Designing a minibinder against a TetR-family protein from Oscillospiraceae

A tryptophan, the only one in the target's sequence, sat on a helix in the binding site, among leucines, small polar residues and a nearby loop bearing a proline and a tyrosine. The target was a TetR-family bacterial regulatory protein from Oscillospiraceae, possibly a single domain of it, and the binder was a helical miniprotein of 68 residues. Every structure and binding effect described here was predicted by computation, not measured.

Target sequence: MPPKAKFTKDEMINVALAITRRSGIETVTARKMATELGVSTRPIFTYFKSIDELKRAVHARAMCVYRERIKEGLNSDIPFLGIGMRYLGFAKDEPNLYKLLYLSSDKYSDGNSAIELVKYTQELIRDTHMKIYNMTTEQADLYYNALWLVANSLALLIVNNSCPYSDEDIKAIYGRFSVSYCKAIKEIPGFTENTYDKDAIFSEIIKK

Starting binder sequence: MTKEEKKEKKRKELDMLLKDSRMYLLALLLEAVEEGKGGLTEERAREIVEEIIERKAEFFEKMIEEVD

A model of the two together, with the target as the first chain:
Amino acid sequence: MPPKAKFTKDEMINVALAITRRSGIETVTARKMATELGVSTRPIFTYFKSIDELKRAVHARAMCVYRERIKEGLNSDIPFLGIGMRYLGFAKDEPNLYKLLYLSSDKYSDGNSAIELVKYTQELIRDTHMKIYNMTTEQADLYYNALWLVANSLALLIVNNSCPYSDEDIKAIYGRFSVSYCKAIKEIPGFTENTYDKDAIFSEIIKK
Amino acid sequence: MTKEEKKEKKRKELDMLLKDSRMYLLALLLEAVEEGKGGLTEERAREIVEEIIERKAEFFEKMIEEVD
Repeated sequence: MPPKAKFTKDEMINVALAITRRSGIETVTARKMATELGVSTRPIFTYFKSIDELKRAVHARAMCVYRERIKEGLNSDIPFLGIGMRYLGFAKDEPNLYKLLYLSSDKYSDGNSAIELVKYTQELIRDTHMKIYNMTTEQADLYYNALWLVANSLALLIVNNSCPYSDEDIKAIYGRFSVSYCKAIKEIPGFTENTYDKDAIFSEIIKK
Repeated sequence: MTKEEKKEKKRKELDMLLKDSRMYLLALLLEAVEEGKGGLTEERAREIVEEIIERKAEFFEKMIEEVD
């Protein structure tokens, strides 16, 4: 048996993930890895044919980190809020992983990670929204898409350091939108099909 | 439904959501401008809205192309 390797493949991926969290995926280089590990570049290439192969492994690890964080949102008393706050918390706490998964989504994977994650979350919450709110599949999926659109807008503001709102503001904004959209789906005839009478509804609002 | 019919149905849904997102995001940021939050100017707020909407439109096109 050769001498024990100084670092495992998993340890190398974890170091590259840490670099990514601090400085972004583009800063993961053989030189940076060697500096962080206190060794030459040679051990890296024992496990990976290239730095791009390492970056692909980091991307896959980031997908796992994201999925676990989102899944925990289902345990909240209010699942849409729990998932939304976990998503926004990820953008805030892990901006470089968010950018990797959502803004560079097809560079280091075989598919599109952002599309996969949107589909993952839609499927994750669909049955819950159907049961809790007595929604059809079409209603639950429309509700998720609307919620994701607002959450994604807020996440983009956060990761671009352009968000003028506090965490408390964000929760209130998302919560009011979510309640309002749920009520529209449930109470406005034809809302899901986009056949509702917009002019009649706004006329009633104005008269109050 | 044919693949083309599914894509067109998805496109109509996403176009509706994109229009609503633009109006909502603009209202949100213009309120922040008026309140003086973050030193945001109206010009910068409108630029941010358009940048975000462009990214969403690009993402939506990818989603439409992946309809089975």

At the start, the binder's first helix ran from target Asn145 past Leu149 and Val150 to the loop holding Pro164 and Tyr165. Its second helix lay against target Leu156, Trp148 and Ile115. Each new design was made by mutating the working design, the best one so far, and was compared with it.

Glu13→Arg in the binder weakened predicted binding to the target. Glu13, on the first helix, had donated its side chain to a hydrogen bond with target Asn145, whereas the arginine design could not be placed on the target with confidence. Swapping a hydrogen-bond acceptor for a longer, positive donor may have suited this spot poorly. The starting sequence remained the working design.

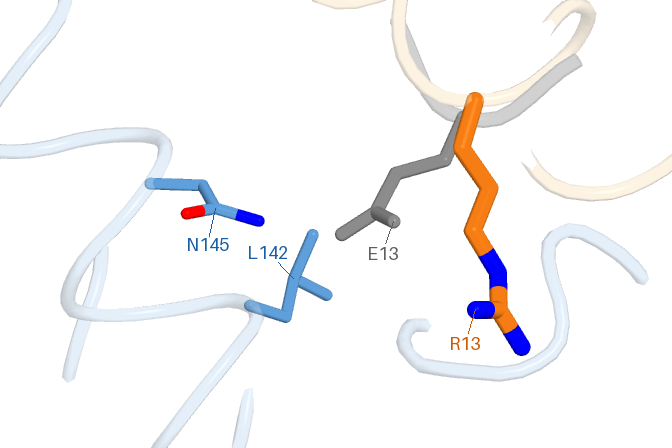
Glu13→Arg, laid onto the earlier pose near target Leu142 and Asn145, with the old side chain gray, the new one orange and target residues blue. In every panel, a dashed line is a polar contact in that particular model; the text goes by what most predictions agree on, which may be fewer bonds.

Arg55→Tyr + Lys62→Ala, both on the second helix, made the binder bind better in the model. Arg55 had only grazed target Leu103, Leu156 and Asn160, while the tyrosine packed against both leucines and hydrogen-bonded to the backbone of target Tyr102. Lys62 gave up a salt bridge with target Asp106, leaving an alanine that just brushed Ile115. On the first helix, Met16, Leu17 and Tyr24 gained packing on target Asn194, Leu149 and Phe177 respectively, though Leu28 lost its packing on Tyr165. Neither mutation could claim the gain alone, and both entered the working design.

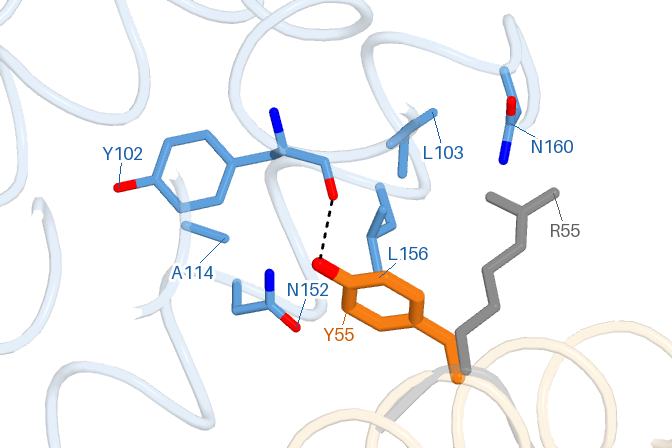
Arg55→Tyr beside target Tyr102, Leu103 and Leu156.

Phe59→Ile amounted to a neutral change in predicted binding. The phenylalanine, on the second helix, had covered target Ala114, Ile115, Val118 and Trp148; the smaller isoleucine made only glancing contact with Asn112, Ala114 and Ile115. The contacts did not explain why losing that packing cost so little. Phe59 was kept.

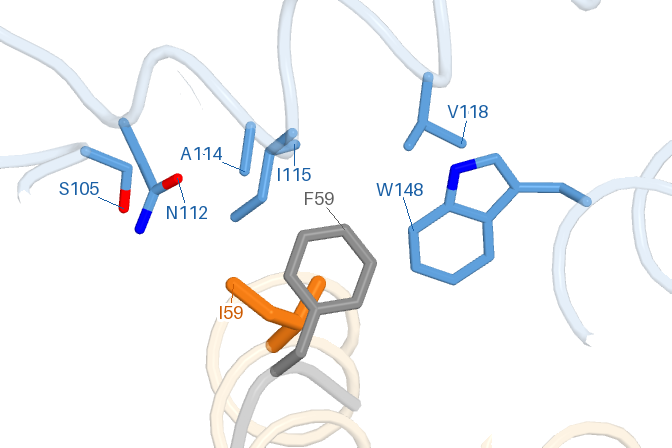
Phe59→Ile beside target Ala114, Ile115, Val118 and Trp148.

After Lys56→Pro, modelled binding fell far below that of the working design. From the second helix, Lys56 had packed on target Leu149 and hydrogen-bonded to its backbone and to Asn152 and Ser153. With proline, no reliable pose emerged. Proline has no side-chain donor and lacks the backbone NH that a helix needs, so it probably damaged both the polar contacts and the helix presenting them. It was discarded.

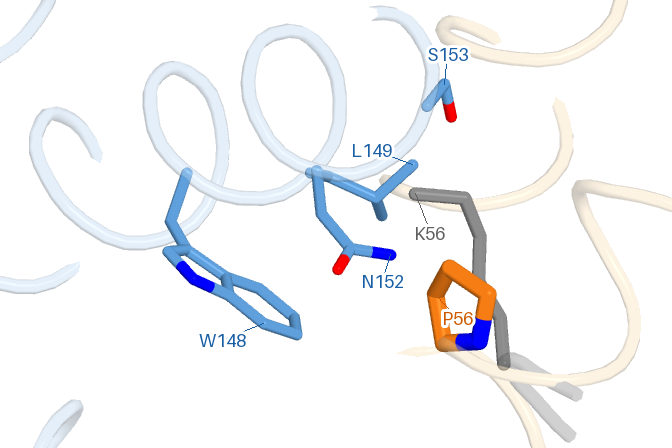
Lys56→Pro beside target Leu149, Asn152 and Ser153.

Once Ala32→Val was made, the predicted interaction was badly undermined. Ala32, late in the first helix, had rested against target Pro164 and Tyr165, and the valine design had no dependable placement. Valine is only slightly larger, but it branches right next to the backbone, and the loop likely left no room for that. Alanine stayed.

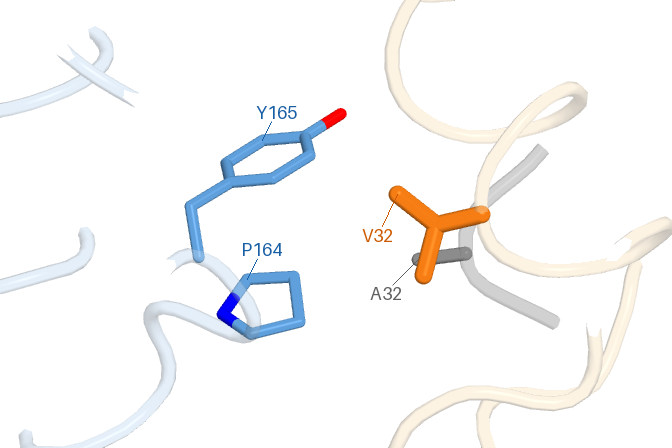
Ala32→Val beside target Pro164 and Tyr165.

Met16→Leu + Lys56→Asp weakened computed binding. Met16 had packed on target Asn194 and Lys56 had bonded to Leu149, Asn152 and Ser153, but the model could not settle on a pose for the double mutant. Aspartate is short and cannot donate a hydrogen bond to a backbone carbonyl, which made it a plausible culprit, although the branched leucine could also have contributed. Neither was carried forward.

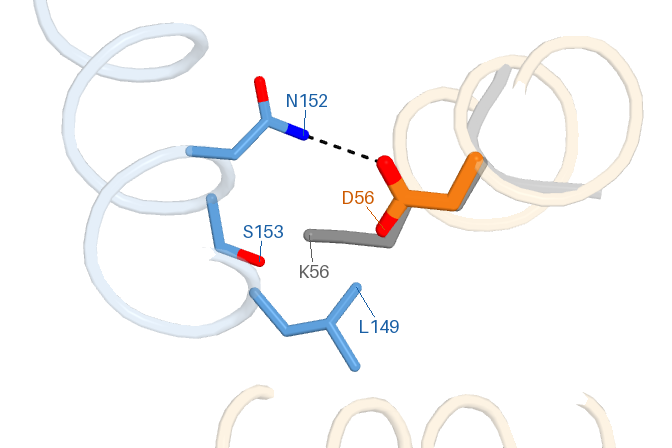
Lys56→Asp beside target Leu149, Asn152 and Ser153.

Met63→Gly made the binder bind far worse in the prediction. The methionine, toward the end of the second helix, had packed on target Ile115; with glycine, the binder's position became uncertain. Glycine both removes a nonpolar side chain and loosens a helix, so the loss may have reflected the binder's own fold as well as the missing contact. The working design was unchanged.

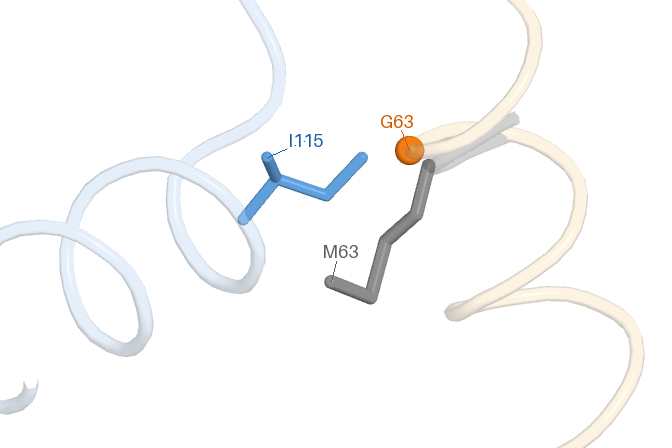
Met63→Gly, laid onto the earlier pose beside target Ile115.

The predicted result of Tyr24→Gln was a setback. The ring of Tyr24 had reached from the first helix to target Val150, Ile173 and Phe177, whereas glutamine found no lasting partner. Binder Leu28 regained its packing on target Tyr165, evidently without making up the difference. A flexible amide seemed a poor substitute for a broad ring on so hydrophobic a patch, and Tyr24 was retained.

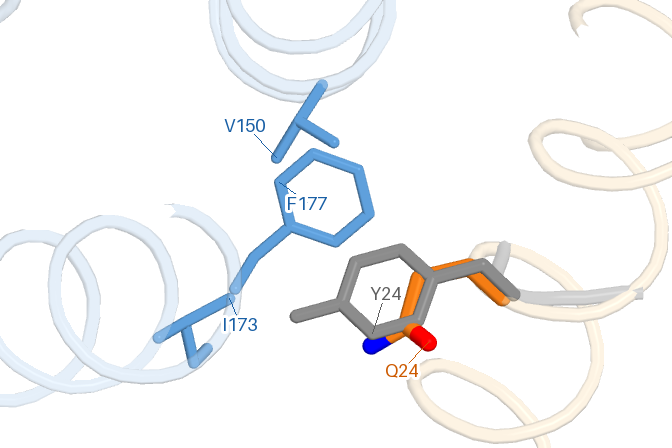
Tyr24→Gln beside target Val150, Ile173 and Phe177.

According to the model, Leu28→Gln moved binding downward. One helical turn beyond Tyr24, Leu28 had packed on target Ile173 while its backbone hydrogen-bonded to Tyr165. The glutamine design gave no trustworthy pose. Glutamine has the same backbone, so the likelier problem was a polar group set against the nonpolar isoleucine. The mutation was dropped.

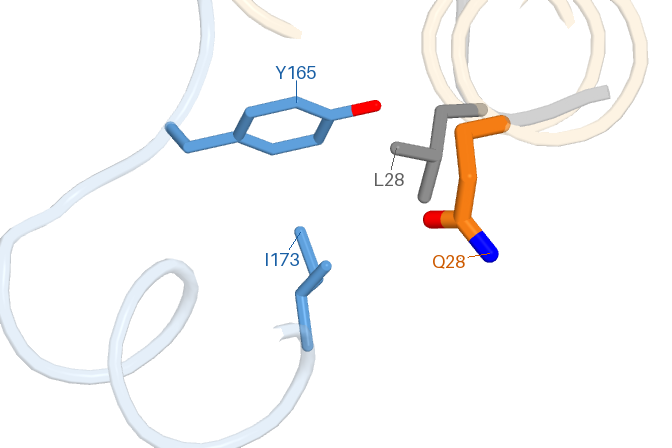
Leu28→Gln beside target Tyr165 and Ile173.

With Ala62→Phe in place, the computed interaction was weakened. The phenylalanine packed on target Ile115, which alanine had hardly reached, but binder Met63 lost its own hold on Ile115 and Tyr55 lost target Leu103. The bulky ring appeared to gain its contact at the expense of others along the second helix. Ala62 remained.

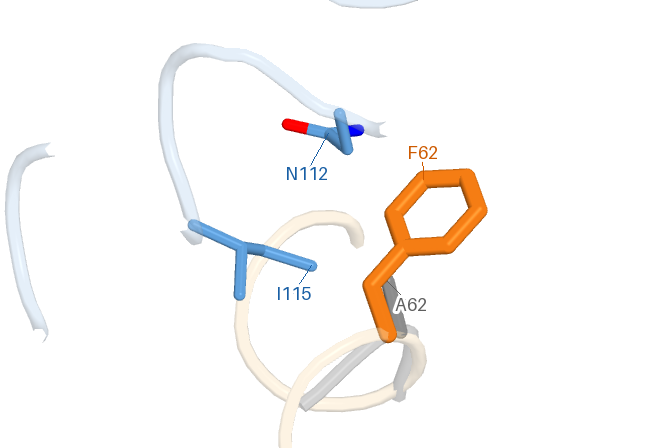
Ala62→Phe beside target Asn112 and Ile115.

Ser21→His greatly strengthened predicted binding. Serine, in the middle of the first helix, had scarcely touched target Leu149 and Ser153. Histidine packed on Leu149 and Val150 and hydrogen-bonded to both Ser153 and the backbone of Leu149. Binder Leu28 also recovered its packing on target Tyr165, while Leu17 lost contact with Leu149. A flat ring with polar nitrogens probably suited this mixed surface, filling space and supplying hydrogen bonds at once. His21 joined the working design.

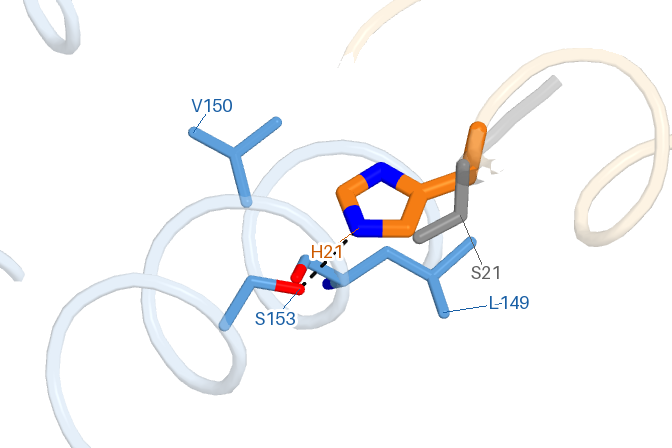
Ser21→His beside target Leu149, Val150 and Ser153.

Glu13→Lys made the modelled binder bind worse. By now Glu13 had no persistent target contact, and lysine made none either. The differences lay elsewhere: binder His21 lost its packing on target Val150 and its bond to the Leu149 backbone, and Leu17 lost Leu142, while Tyr24 gained Ser153 and Leu25 and Leu29 gained Leu157. Both positive residues tried at position 13 had fared poorly, hinting at an indirect effect of charge that the contacts could not establish. Glu13 stayed.

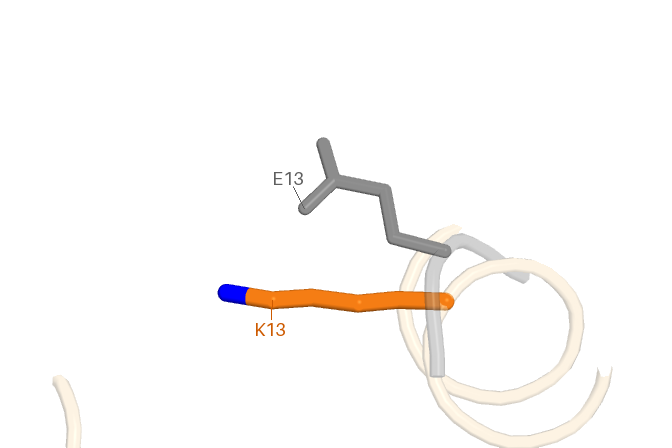
Glu13→Lys, with the old binder laid onto the new pose and no target residue near enough to draw.

Leu29→Arg + Ala62→Leu added up to a large predicted setback. Leu29, on the first helix, had packed on target Pro164, whereas the arginine lay on Leu157; at position 62, leucine packed on target Ile115. Binder Leu28 lost its packing on Tyr165, and Ala32 lost both its packing on Pro164 and a backbone hydrogen bond to Tyr165. These losses around the target loop pointed toward the arginine, but added bulk at 62 had already proved costly, so the blame could not be divided. Both were rejected.

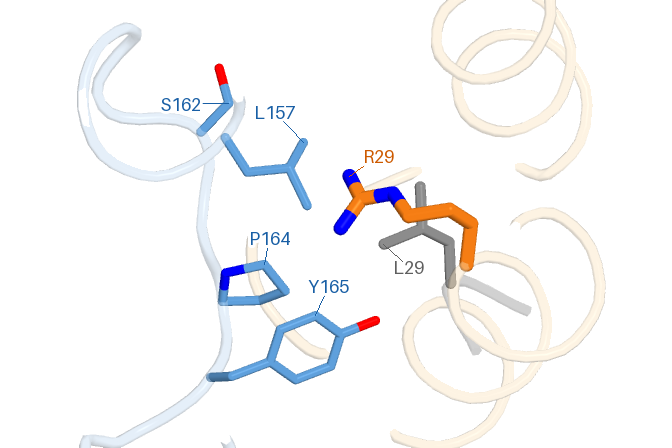
Leu29→Arg beside target Leu157, Pro164 and Tyr165.

Following Glu31→Phe, computed binding dropped below that of the working design. Both the glutamate and the phenylalanine only skimmed target Tyr165, so the contacts offered no explanation. Possibly the mutation left a hydrophobic ring exposed on the first helix where a charged residue had been at ease. Glu31 was kept.

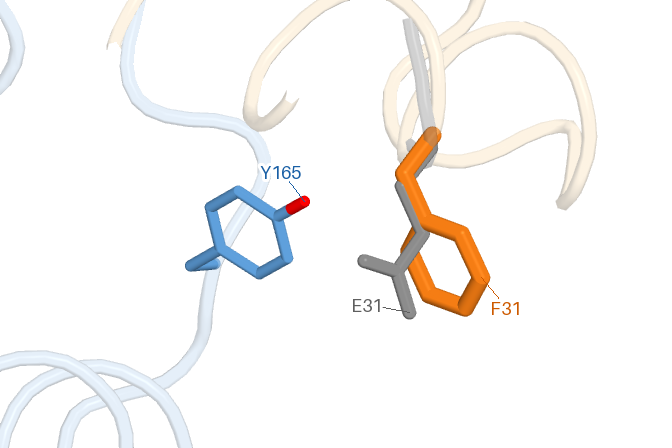
Glu31→Phe beside target Tyr165.

When Tyr55→Arg restored the original residue, the predicted interaction was essentially preserved. Arginine lacked the hydrogen bond to the backbone of target Tyr102, but this time it packed on Leu103 and Leu156, presumably through its long aliphatic stem. Tyrosine thus looked dispensable, at least with His21 present, and the earlier paired gain may have owed something to Lys62→Ala. The working design kept Tyr55.

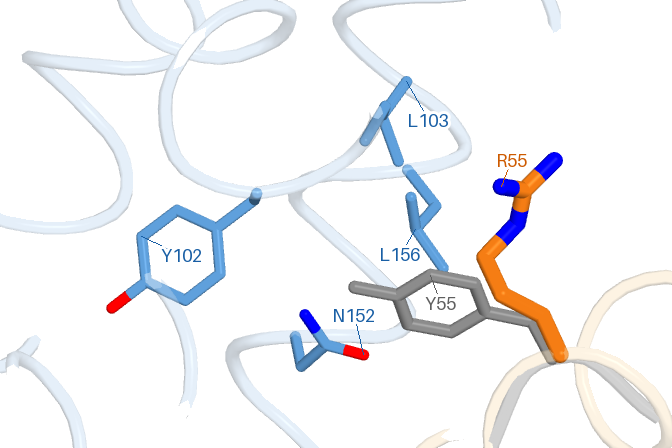
Tyr55→Arg beside target Tyr102, Leu103 and Leu156.

Lys56→Gln strengthened binding in the model. Glutamine kept the lysine's packing on target Leu149 and its hydrogen bonds to Asn152, Ser153 and the Leu149 backbone, though it no longer packed on Ser153. Binder Lys9 gained a salt bridge with target Glu138 and Leu17 gained packing on Asn145 and Ala146, while Ala32 lost its backbone bond to Tyr165 and Lys37 its packing there. A neutral amide may have served these polar partners without the cost of burying a charge. Gln56 was carried forward.

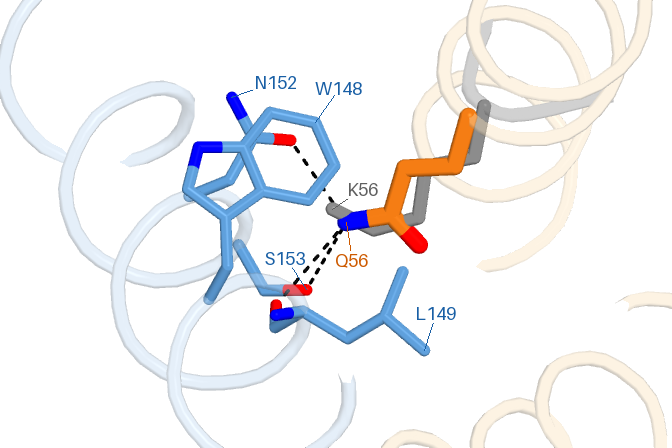
Lys56→Gln beside target Leu149, Asn152 and Ser153.

Phe59→Ala left the binder's predicted binding about the same. Alanine only brushed target Ile115 and Trp148, giving up the ring's packing on them and on Ala114 and Val118. Binder Gln56 now packed on Trp148 and Ala62 on Ile115, which perhaps compensated, although Glu66 lost Ile115 and Lys9 lost its salt bridge with target Glu138. The working design did not change.

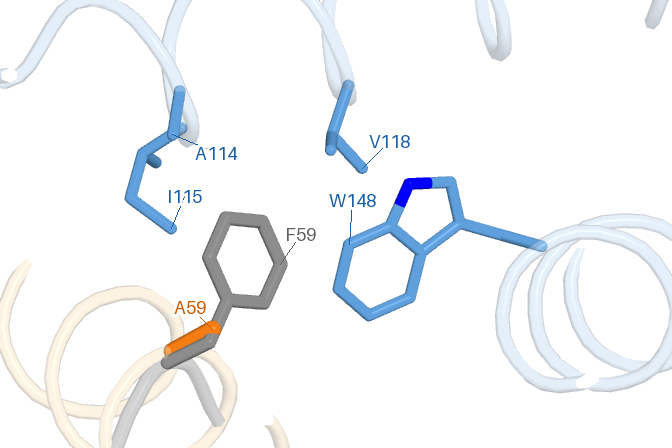
Phe59→Ala beside target Ala114, Ile115, Val118 and Trp148.

Phe59→Met came out as a neutral change in the computation. Methionine packed on target Ala114, Ile115 and Trp148 but missed Val118. Again binder Gln56 gained Trp148, Ala62 gained Ile115, and the salt bridge from Lys9 disappeared. With isoleucine, alanine and methionine all tolerated, position 59 seemed to matter less than its extensive packing suggested. Phe59 stayed.

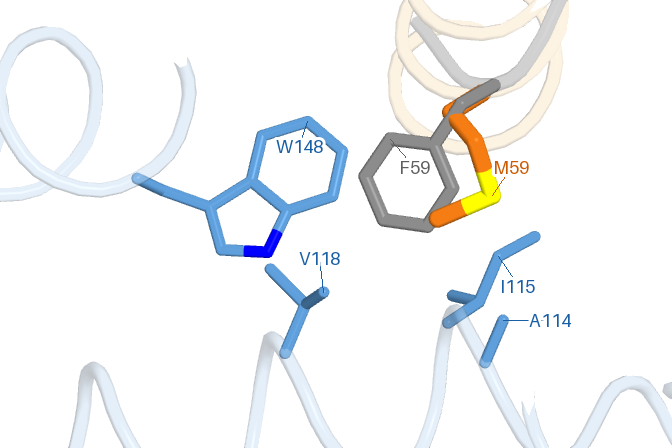
Phe59→Met beside target Ala114, Ile115, Val118 and Trp148.

The best design overall carried Ser21→His + Arg55→Tyr + Lys56→Gln + Lys62→Ala. It was predicted to bind far better than the starting binder, with a confidently modelled interface.

Final binder sequence: MTKEEKKEKKRKELDMLLKDHRMYLLALLLEAVEEGKGGLTEERAREIVEEIIEYQAEFFEAMIEEVD

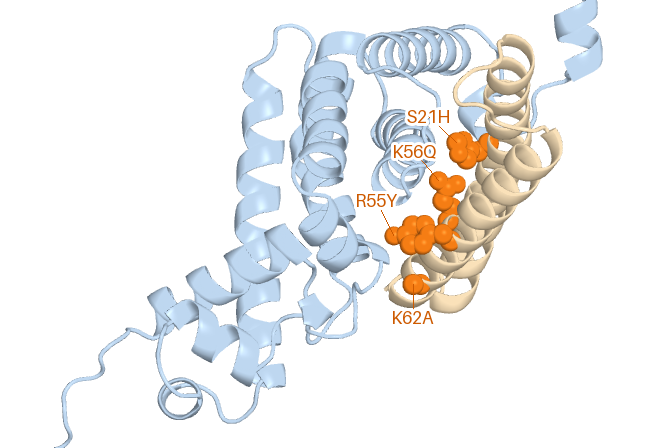
The whole final complex, with the target pale blue, the binder pale orange and the side chains that differ from the start shown as orange spheres.

Taken together, the predictions favored a binder that met the target's Leu149, Val150, Asn152 and Ser153 with side chains able both to pack and to hydrogen-bond: histidine at binder position 21 and glutamine at 56. Around that center they favored hydrophobic contact, with an aromatic ring at 24 against target Val150 and Phe177, leucine at 28 against Ile173 and Tyr165, and methionine at 63 against Ile115. Alanine suited position 32 at the Pro164 loop as well as position 62. Position 55 accepted tyrosine or arginine over target Leu103 and Leu156, and position 59, despite facing Trp148, accepted every nonpolar residue tried.

The predictions disfavored glutamine at 24 or 28, extra bulk at 32 or 62, a positive charge at 13, phenylalanine at 31, and helix-breaking residues such as proline at 56 or glycine at 63. Aspartate at 56 and arginine at 29 were also suspect, although each was seen only alongside another mutation.